An antibody Fv against a DUF5082 domain-containing protein from Clostridium

A helical surface that mixes charged and nonpolar side chains poses a double problem. A binder must cover the nonpolar groups closely, while giving the charges a partner or leaving them in water. The target here was such a surface on a Clostridium DUF5082 domain-containing protein, possibly a single domain of it. Nothing in this account was measured: all structures and effects were predicted.

Target sequence: MGDKEYYKTKMVEYEKARDKLASYKEELDRYLDSCRTDFKDFNTVYEASYNLQGEVMDNFNYKSEDFSKEVNQLFGKIEDDISIIDNQRAEADELYNKYRQLYEEACECDN

Starting Fv: VH: QVQLQQSGTELVMPGASVKMSCKASGYTFTDYDMHWVKQRPGQGLEWIGSIYPGKGKTSHNEKFKGKATLTVDESSSTAYMQLSSLTSEDSAVYFCSRVDPPLGIADYWGQGTSVTVSS VL: DIVLTQSPAILSVSPGERVSFSCRASQNVYQLLHWYQQRTNESPRLIIKYEDMLESGIPSRFSGSGSGTDFTLSINSVESEDIADYYCQQSTYDPTTFGGGTKLELK

The predicted pose of the binder on its target:
Amino acid sequence: MGDKEYYKTKMVEYEKARDKLASYKEELDRYLDSCRTDFKDFNTVYEASYNLQGEVMDNFNYKSEDFSKEVNQLFGKIEDDISIIDNQRAEADELYNKYRQLYEEACECDN
Amino acid sequence: QVQLQQSGTELVMPGASVKMSCKASGYTFTDYDMHWVKQRPGQGLEWIGSIYPGKGKTSHNEKFKGKATLTVDESSSTAYMQLSSLTSEDSAVYFCSRVDPPLGIADYWGQGTSVTVSS
Amino acid sequence: DIVLTQSPAILSVSPGERVSFSCRASQNVYQLLHWYQQRTNESPRLIIKYEDMLESGIPSRFSGSGSGTDFTLSINSVESEDIADYYCQQSTYDPTTFGGGTKLELK
Repeated sequence: MGDKEYYKTKMVEYEKARDKLASYKEELDRYLDSCRTDFKDFNTVYEASYNLQGEVMDNFNYKSEDFSKEVNQLFGKIEDDISIIDNQRAEADELYNKYRQLYEEACECDN
Repeated sequence: QVQLQQSGTELVMPGASVKMSCKASGYTFTDYDMHWVKQRPGQGLEWIGSIYPGKGKTSHNEKFKGKATLTVDESSSTAYMQLSSLTSEDSAVYFCSRVDPPLGIADYWGQGTSVTVSS
Repeated sequence: DIVLTQSPAILSVSPGERVSFSCRASQNVYQLLHWYQQRTNESPRLIIKYEDMLESGIPSRFSGSGSGTDFTLSINSVESEDIADYYCQQSTYDPTTFGGGTKLELK
């Protein structure tokens, strides 16, 4: 494989990697927004029920607090994953630009 | 063309150390991570650790901390792995591979170095 | 650490059969899941990257698919040269990890 073909191959591969990672980041952003909306809706029902008395309310409150803790941990993990993926996307974009420039320079030398 | 040439077969005594090499050519040595992978006979691939030649930064599988030491010589484009306190469990083929730092793809592999720890 | 579980450990096939290899991750590894082939006494060779992208020079009978935690490598018509061990690798999370492998052999 000549240098020009090698550069083009790498450029195309990193462009695809960047675009796939960008699409997955967008998907995670939408998923997080959906989870936040569902959690807000759950809290609305929880607040509406806080006037209940006695043993039923005590059990409900305990289970609701455990659920909220688990949901907040999920939000944190999704946010961390978005950061990981966006960093990988940005690095793929840098490599794409590197090989795009090398490819363009190789094309100019042919002229 | 990218090429990773590893050092030859090692026969060693238990308790000894061995240092193997992986000479890289055909690319800018400091642009890629170098990974080391263990494979015992009839077994799968086990990641040992990595080194980034430009800064000498290393990362290890917890299982191999204290066992494997990773170094590089930029002037000769050569990566090294030293295994210490050898036991029969260390008898394996050891591969080096070039890995794309941001994406983690091992696109080129050395031919492997066979280590046999005799009793 | 992310555990990649490959199943089955051994696949026995006749030439021309379609075969699928399973790789299951202990948590979502997104798209950074790659596949390697290792023939007897050879080094591993990259065959599929980013879940489904065929590496240059690899026959089109190989394909990858999957998402999240469940990934599949497929060969649509096995040839004798495909007899090898196959490994998946995730590179999303540090440290990078490999699956235990699946051996493809002739019946």

The prefixes H: and L: mark the binder's heavy and light chains, and unprefixed residues belong to the target. Numbering runs sequentially along each chain and follows no antibody scheme. Each mutant was made from the best design so far, called the parent, and replaced it only if predicted to be better.

1. The first mutant combined H:R98G/L:Y93M. H:Arg98, in CDR-H3, lay near the like-charged Lys10, while L:Tyr93, in CDR-L3, hydrogen-bonded to Lys77 and Asp81 and packed against Ile84. In silico, the pair lowered affinity sharply, and no reliable binding arrangement emerged. Methionine could not supply the tyrosine's hydroxyl, and glycine may have loosened the heavy-chain loop, but neither change could be blamed alone.

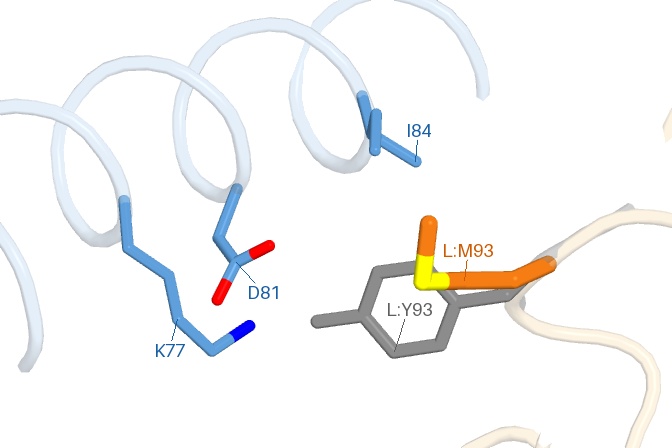
L:Y93M laid onto the parent's pose near Lys77, Asp81 and Ile84, with the old side chain gray, the new one orange and target residues blue. Only one of the repeated predictions is pictured each time, with dashes for its possible hydrogen bonds; the discussion ignores those that don't recur across predictions.

2. L:Y93D changed only the tyrosine that touched Lys77, Asp81 and Ile84. The variant was thought to be less able to bind. The Fv adopted a different pose, with the aspartate near the like-charged Glu5. A short, acidic side chain was probably a poor substitute for a ring beside Ile84 and a hydrogen-bond donor to Asp81.

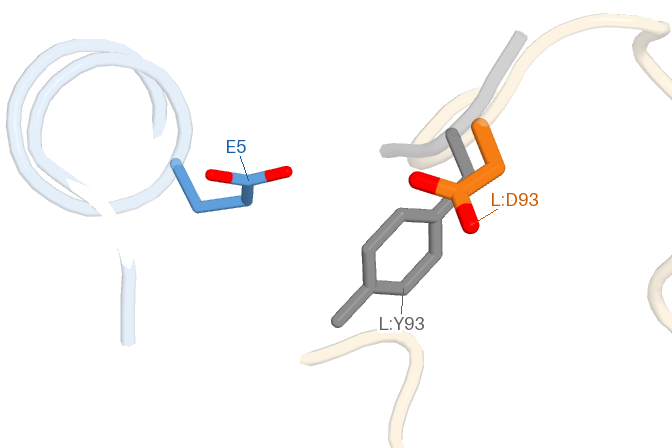
L:Y93D with Glu5, the parent laid onto the mutant's pose.

3. H:Y32G removed a CDR-H1 side chain that hydrogen-bonded to Tyr99. The prediction amounted to a neutral change, and the parent was retained. Glycine made no lasting contact with the target, which suggested that the bond had contributed little.

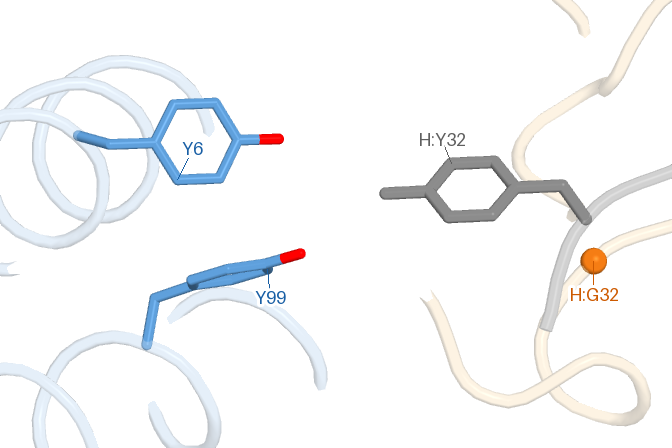
H:Y32G with Tyr6 and Tyr99.

4. L:Y30S/Q31W altered neighbours in CDR-L1. L:Tyr30 lay against Tyr24, Leu28, Asp81 and Ile85 and hydrogen-bonded to Asp81; L:Gln31 touched Lys20 and Tyr24. Modelled affinity fell, and the mutant could not be placed on the target with confidence. Loss of the tyrosine ring, crowding by tryptophan, or both might have been responsible.

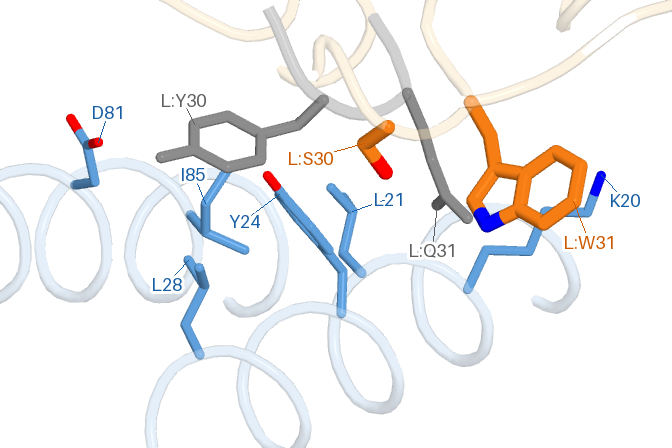
L:Y30S/Q31W with Lys20, Leu21, Tyr24, Leu28, Asp81 and Ile85.

5. L:Q31G removed the glutamine that rested against Lys20 and Tyr24. This mutant was expected to bind better and became the parent. Glycine only grazed Tyr24, but L:Leu32 now reached Leu21, and L:Glu51 formed a salt bridge with Lys20. Lys10 exchanged one like-charged neighbour, H:Arg98, for another, L:Lys49. Removing the side chain apparently let the surrounding residues fit more closely.

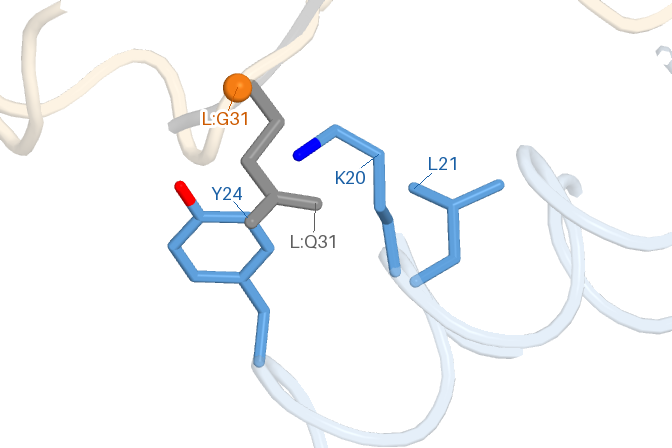
L:Q31G with Lys20, Leu21 and Tyr24.

6. L:S56I replaced a CDR-L2 serine that only brushed Thr9 and Glu13. The computed verdict was neutral, so serine stayed. Isoleucine packed against Thr9, and L:Lys49 no longer lay close to Lys10, but a small contact at the rim probably buried too little surface to matter.

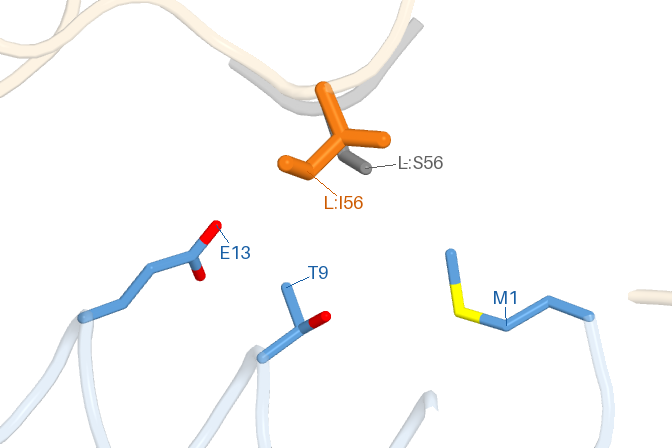
L:S56I with Met1, Thr9 and Glu13.

7. L:L32M changed the CDR-L1 leucine that contacted Leu21 and Gln88. In silico, affinity was essentially unaltered, and the change was not kept. Methionine held Leu21 but lost Gln88, while H:Asp100 gained a salt bridge to Lys10. A flexible hydrophobic chain seemed to cover Leu21 about as well as leucine had.

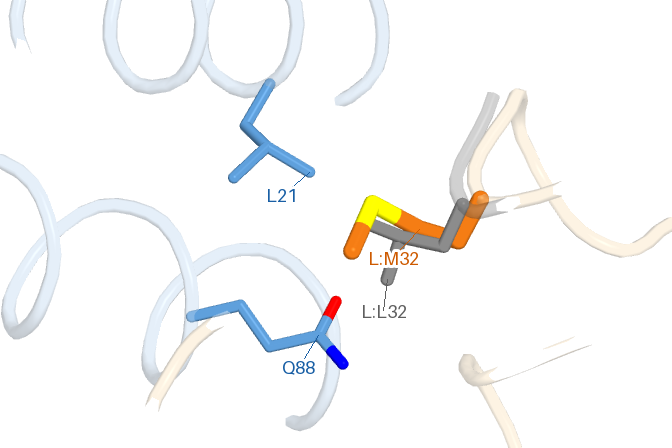
L:L32M with Leu21 and Gln88.

8. L:Y30M replaced the tyrosine that spanned Tyr24, Leu28, Asp81 and Ile85. The variant was predicted to be less able to bind. Methionine preserved much of the packing, but lost Tyr24 and the hydrogen bond to Asp81; the salt bridge from L:Glu51 to Lys20 also disappeared. The position seemed to need a broad ring with a polar tip, beyond hydrophobicity alone.

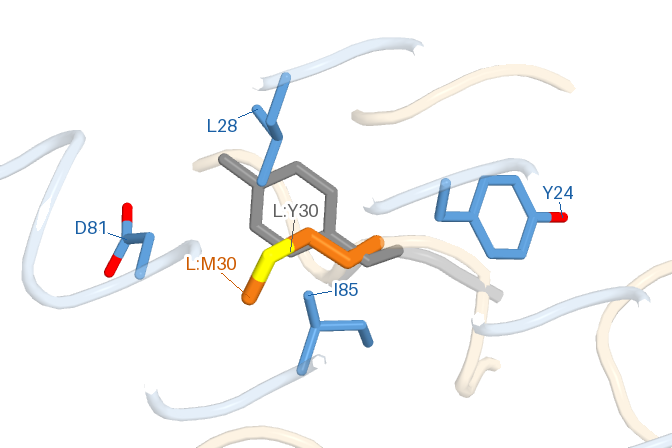
L:Y30M with Tyr24, Leu28, Asp81 and Ile85.

9. L:Y93L returned to the CDR-L3 tyrosine, which in this parent hydrogen-bonded to Asp81 and packed against it and Ile84. The modelled result was a setback. The pose shifted, leucine made only a glancing contact with Tyr24, and L:Tyr30 lost Asp81 and Ile85. As every mutant lacking L:Tyr93 had fared worse, its ring and hydroxyl probably helped hold the light chain in position.

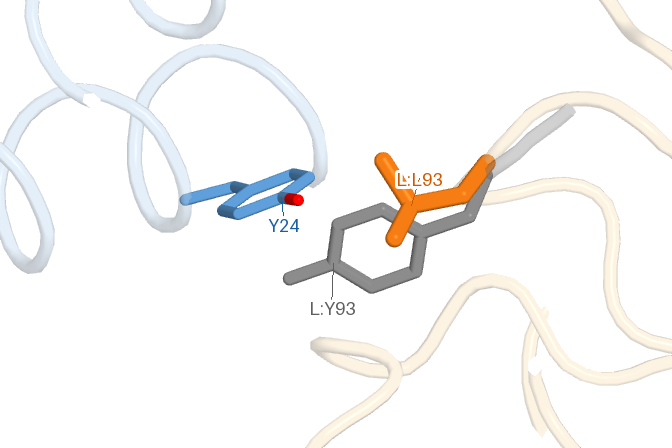
L:Y93L with Tyr24, the parent laid onto the mutant's pose.

10. H:P101R replaced a CDR-H3 proline that scarcely reached Glu91. Computed affinity did not change appreciably, and proline was retained. Arginine was equally marginal in its contact and formed no salt bridge. An opposite charge nearby apparently offered little unless the groups actually met.

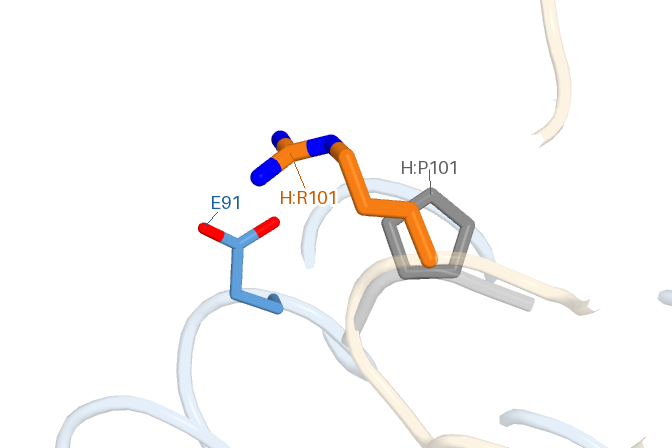
H:P101R with Glu91.

11. H:D100N converted a CDR-H3 carboxylate to an amide. The aspartate had hydrogen-bonded to Tyr14 and packed against it. The mutant was expected to bind less well. It took a different pose, in which asparagine had left Tyr14 and merely skimmed Tyr96. The contacts did not explain why so modest a change moved the Fv.

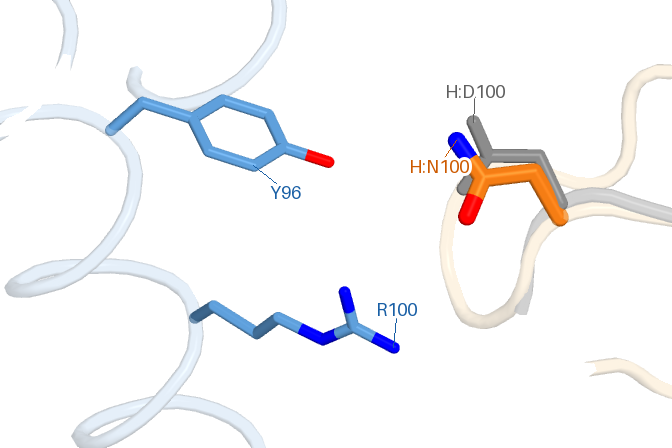
H:D100N with Tyr96 and Arg100, the parent laid onto the mutant's pose.

12. L:Q27W enlarged a CDR-L1 residue that made only faint contact with Lys77. The prediction was a setback, although tryptophan packed against Lys77 and hydrogen-bonded to Asp81. These contacts did not account for the loss; one possibility was competition for Asp81, which already had two tyrosine partners.

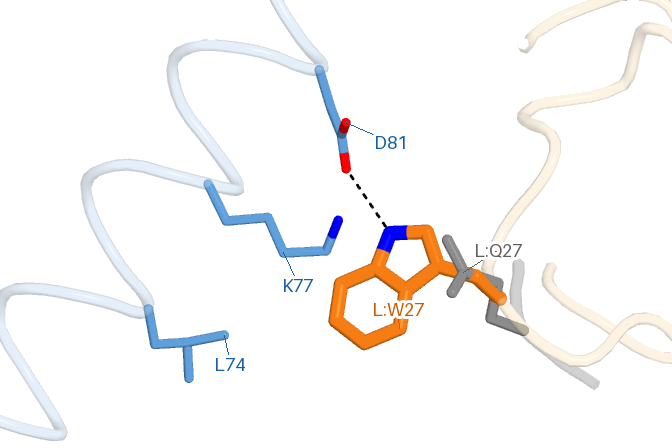
L:Q27W with Leu74, Lys77 and Asp81.

13. L:S56L again replaced the serine at the edge of Thr9 and Glu13. In silico, affinity stayed about the same, as did the parent. Leucine only grazed Met1. Like isoleucine before it, it probably sat too far toward the periphery for added hydrophobicity to help.

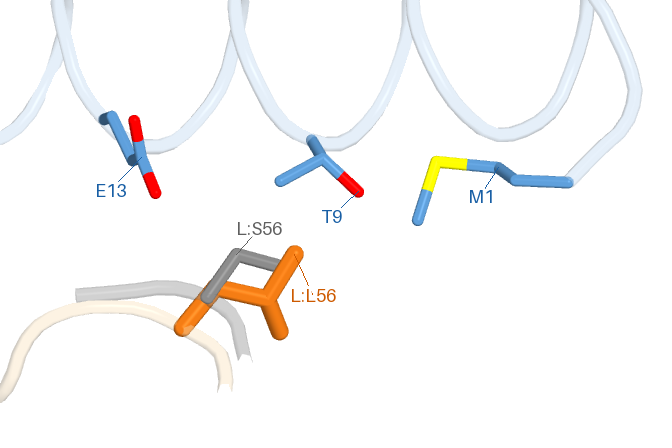
L:S56L with Met1, Thr9 and Glu13.

14. L:L32I exchanged the leucine touching Leu21 and Gln88 for its isomer. The variant was thought to be better able to bind, and it became the parent. Isoleucine packed against Leu21 and Tyr24, L:Tyr50 reached Leu21, and L:Ser91 gained a backbone hydrogen bond to Gln88, although L:Glu51 lost its salt bridge. Since methionine had given no gain, the advantage probably lay in the compact shape of a side chain branched at the β-carbon.

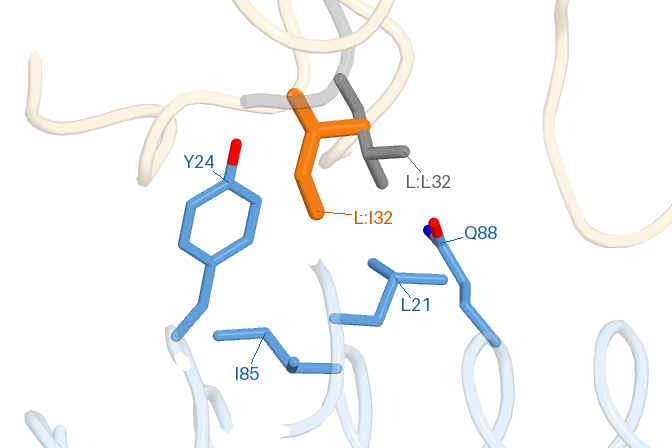
L:L32I with Leu21, Tyr24, Ile85 and Gln88.

15. L:Y50F/S91G altered CDR-L2 and CDR-L3 together. L:Tyr50 lay against Ala17, Lys20 and Leu21, with a backbone hydrogen bond to Tyr24; L:Ser91 had one to Gln88. The computed result was an improvement, and both changes were carried forward. Phenylalanine added packing against Tyr24, its backbone bond now going to Lys20, and glycine kept the bond to Gln88. H:Pro102 gained contact with Ala92 and a backbone bond to Gln88. Shedding hydroxyl groups may have allowed a closer, drier fit, but the two contributions could not be separated.

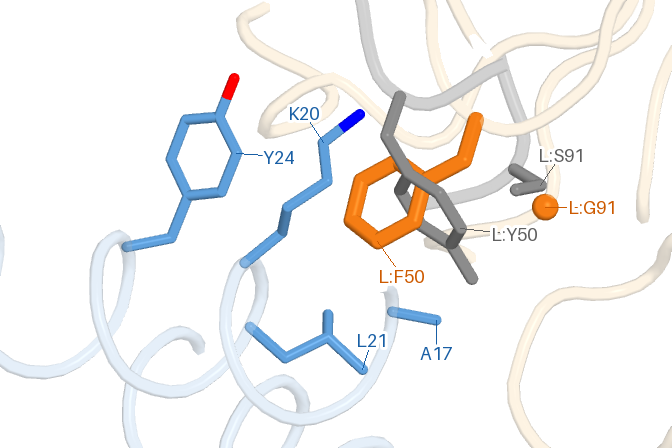
L:Y50F/S91G with Ala17, Lys20, Leu21 and Tyr24.

16. H:D100V put a nonpolar residue in place of the aspartate bonded to Tyr14. Modelled affinity was about unchanged, and aspartate stayed. Valine packed against Tyr14 without a hydrogen bond. H:Pro102 lost its new contacts, while H:Arg98 no longer sat close to Lys10. In this parent, at least, the carboxylate appeared dispensable, so lost charge alone was an unconvincing explanation for the asparagine result.

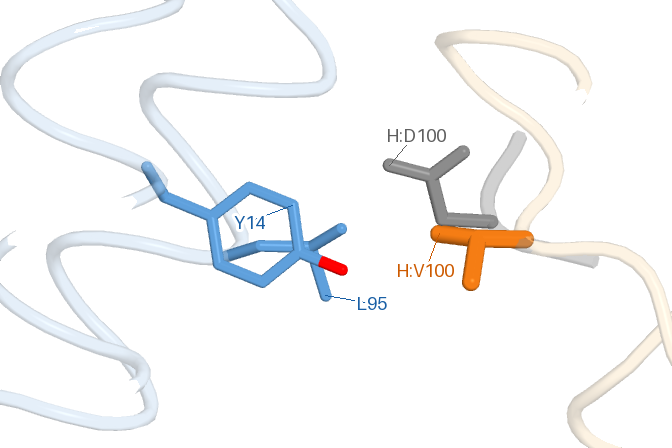
H:D100V with Tyr14 and Leu95.

17. H:P102I replaced the CDR-H3 proline that lay against Glu91, Ala92 and Leu95 and made a backbone bond to Gln88. The mutant was expected to bind about as well and was not adopted. The pose shifted, and isoleucine traded Ala92 for Tyr14. H:Tyr32 gained hydrogen bonds to Tyr6 and Lys10, and H:Asp100 paired with Lys10, but the links to Lys98 and Tyr99 were lost. Gains and losses presumably cancelled.

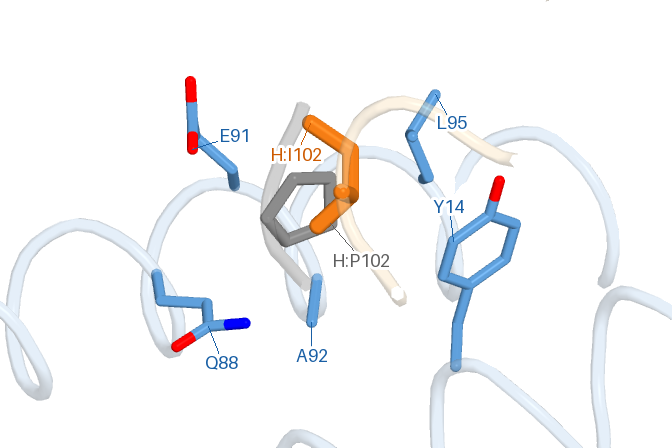
H:P102I with Tyr14, Gln88, Glu91, Ala92 and Leu95.

The best design was therefore mutant 15, carrying L:Q31G/L32I/Y50F/S91G. It was predicted to bind far better than the starting Fv, with a confidently modelled interface.

Final Fv: VH: QVQLQQSGTELVMPGASVKMSCKASGYTFTDYDMHWVKQRPGQGLEWIGSIYPGKGKTSHNEKFKGKATLTVDESSSTAYMQLSSLTSEDSAVYFCSRVDPPLGIADYWGQGTSVTVSS VL: DIVLTQSPAILSVSPGERVSFSCRASQNVYGILHWYQQRTNESPRLIIKFEDMLESGIPSRFSGSGSGTDFTLSINSVESEDIADYYCQQGTYDPTTFGGGTKLELK

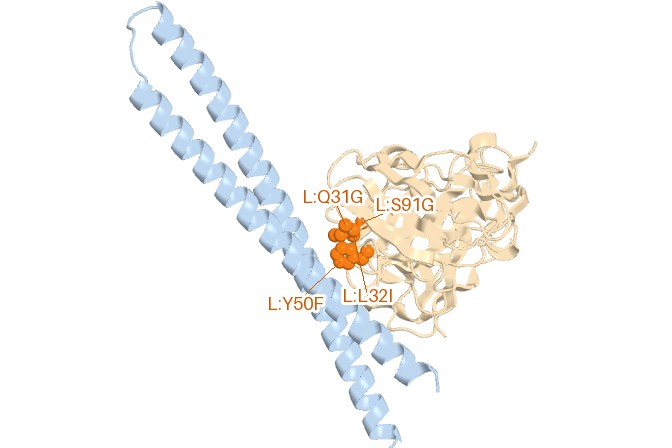
The whole final complex, with the target pale blue, the binder pale orange and side chains that differ from the start as orange spheres.

For this target, the predictions favored tyrosines at L:30 and L:93, with rings against Tyr24, Leu28, Ile84 and Ile85 and hydrogen bonds to Asp81. Around Ala17, Leu21 and Tyr24, they favored close nonpolar packing, with isoleucine at L:32 and glycine making room at L:31. Phenylalanine at L:50 and glycine at L:91 were favored as a pair.

The heavy chain covered Tyr14 with H:Asp100 and the Glu91 to Leu95 stretch with H:Pro102, where valine and isoleucine, respectively, were tolerated. Salt bridges joined H:Asp31 to Lys98, H:Asp107 to Lys10, L:Lys49 to Glu13 and L:Asp52 to Lys20, although none of these binder residues was varied.

The predictions argued against replacing either light-chain tyrosine at Asp81, and against tryptophan at L:27 or asparagine at H:100. Larger side chains at L:56 and H:101 brought no benefit. What they favored overall was a closer fit over the nonpolar centre of the site, with both tyrosine anchors left intact.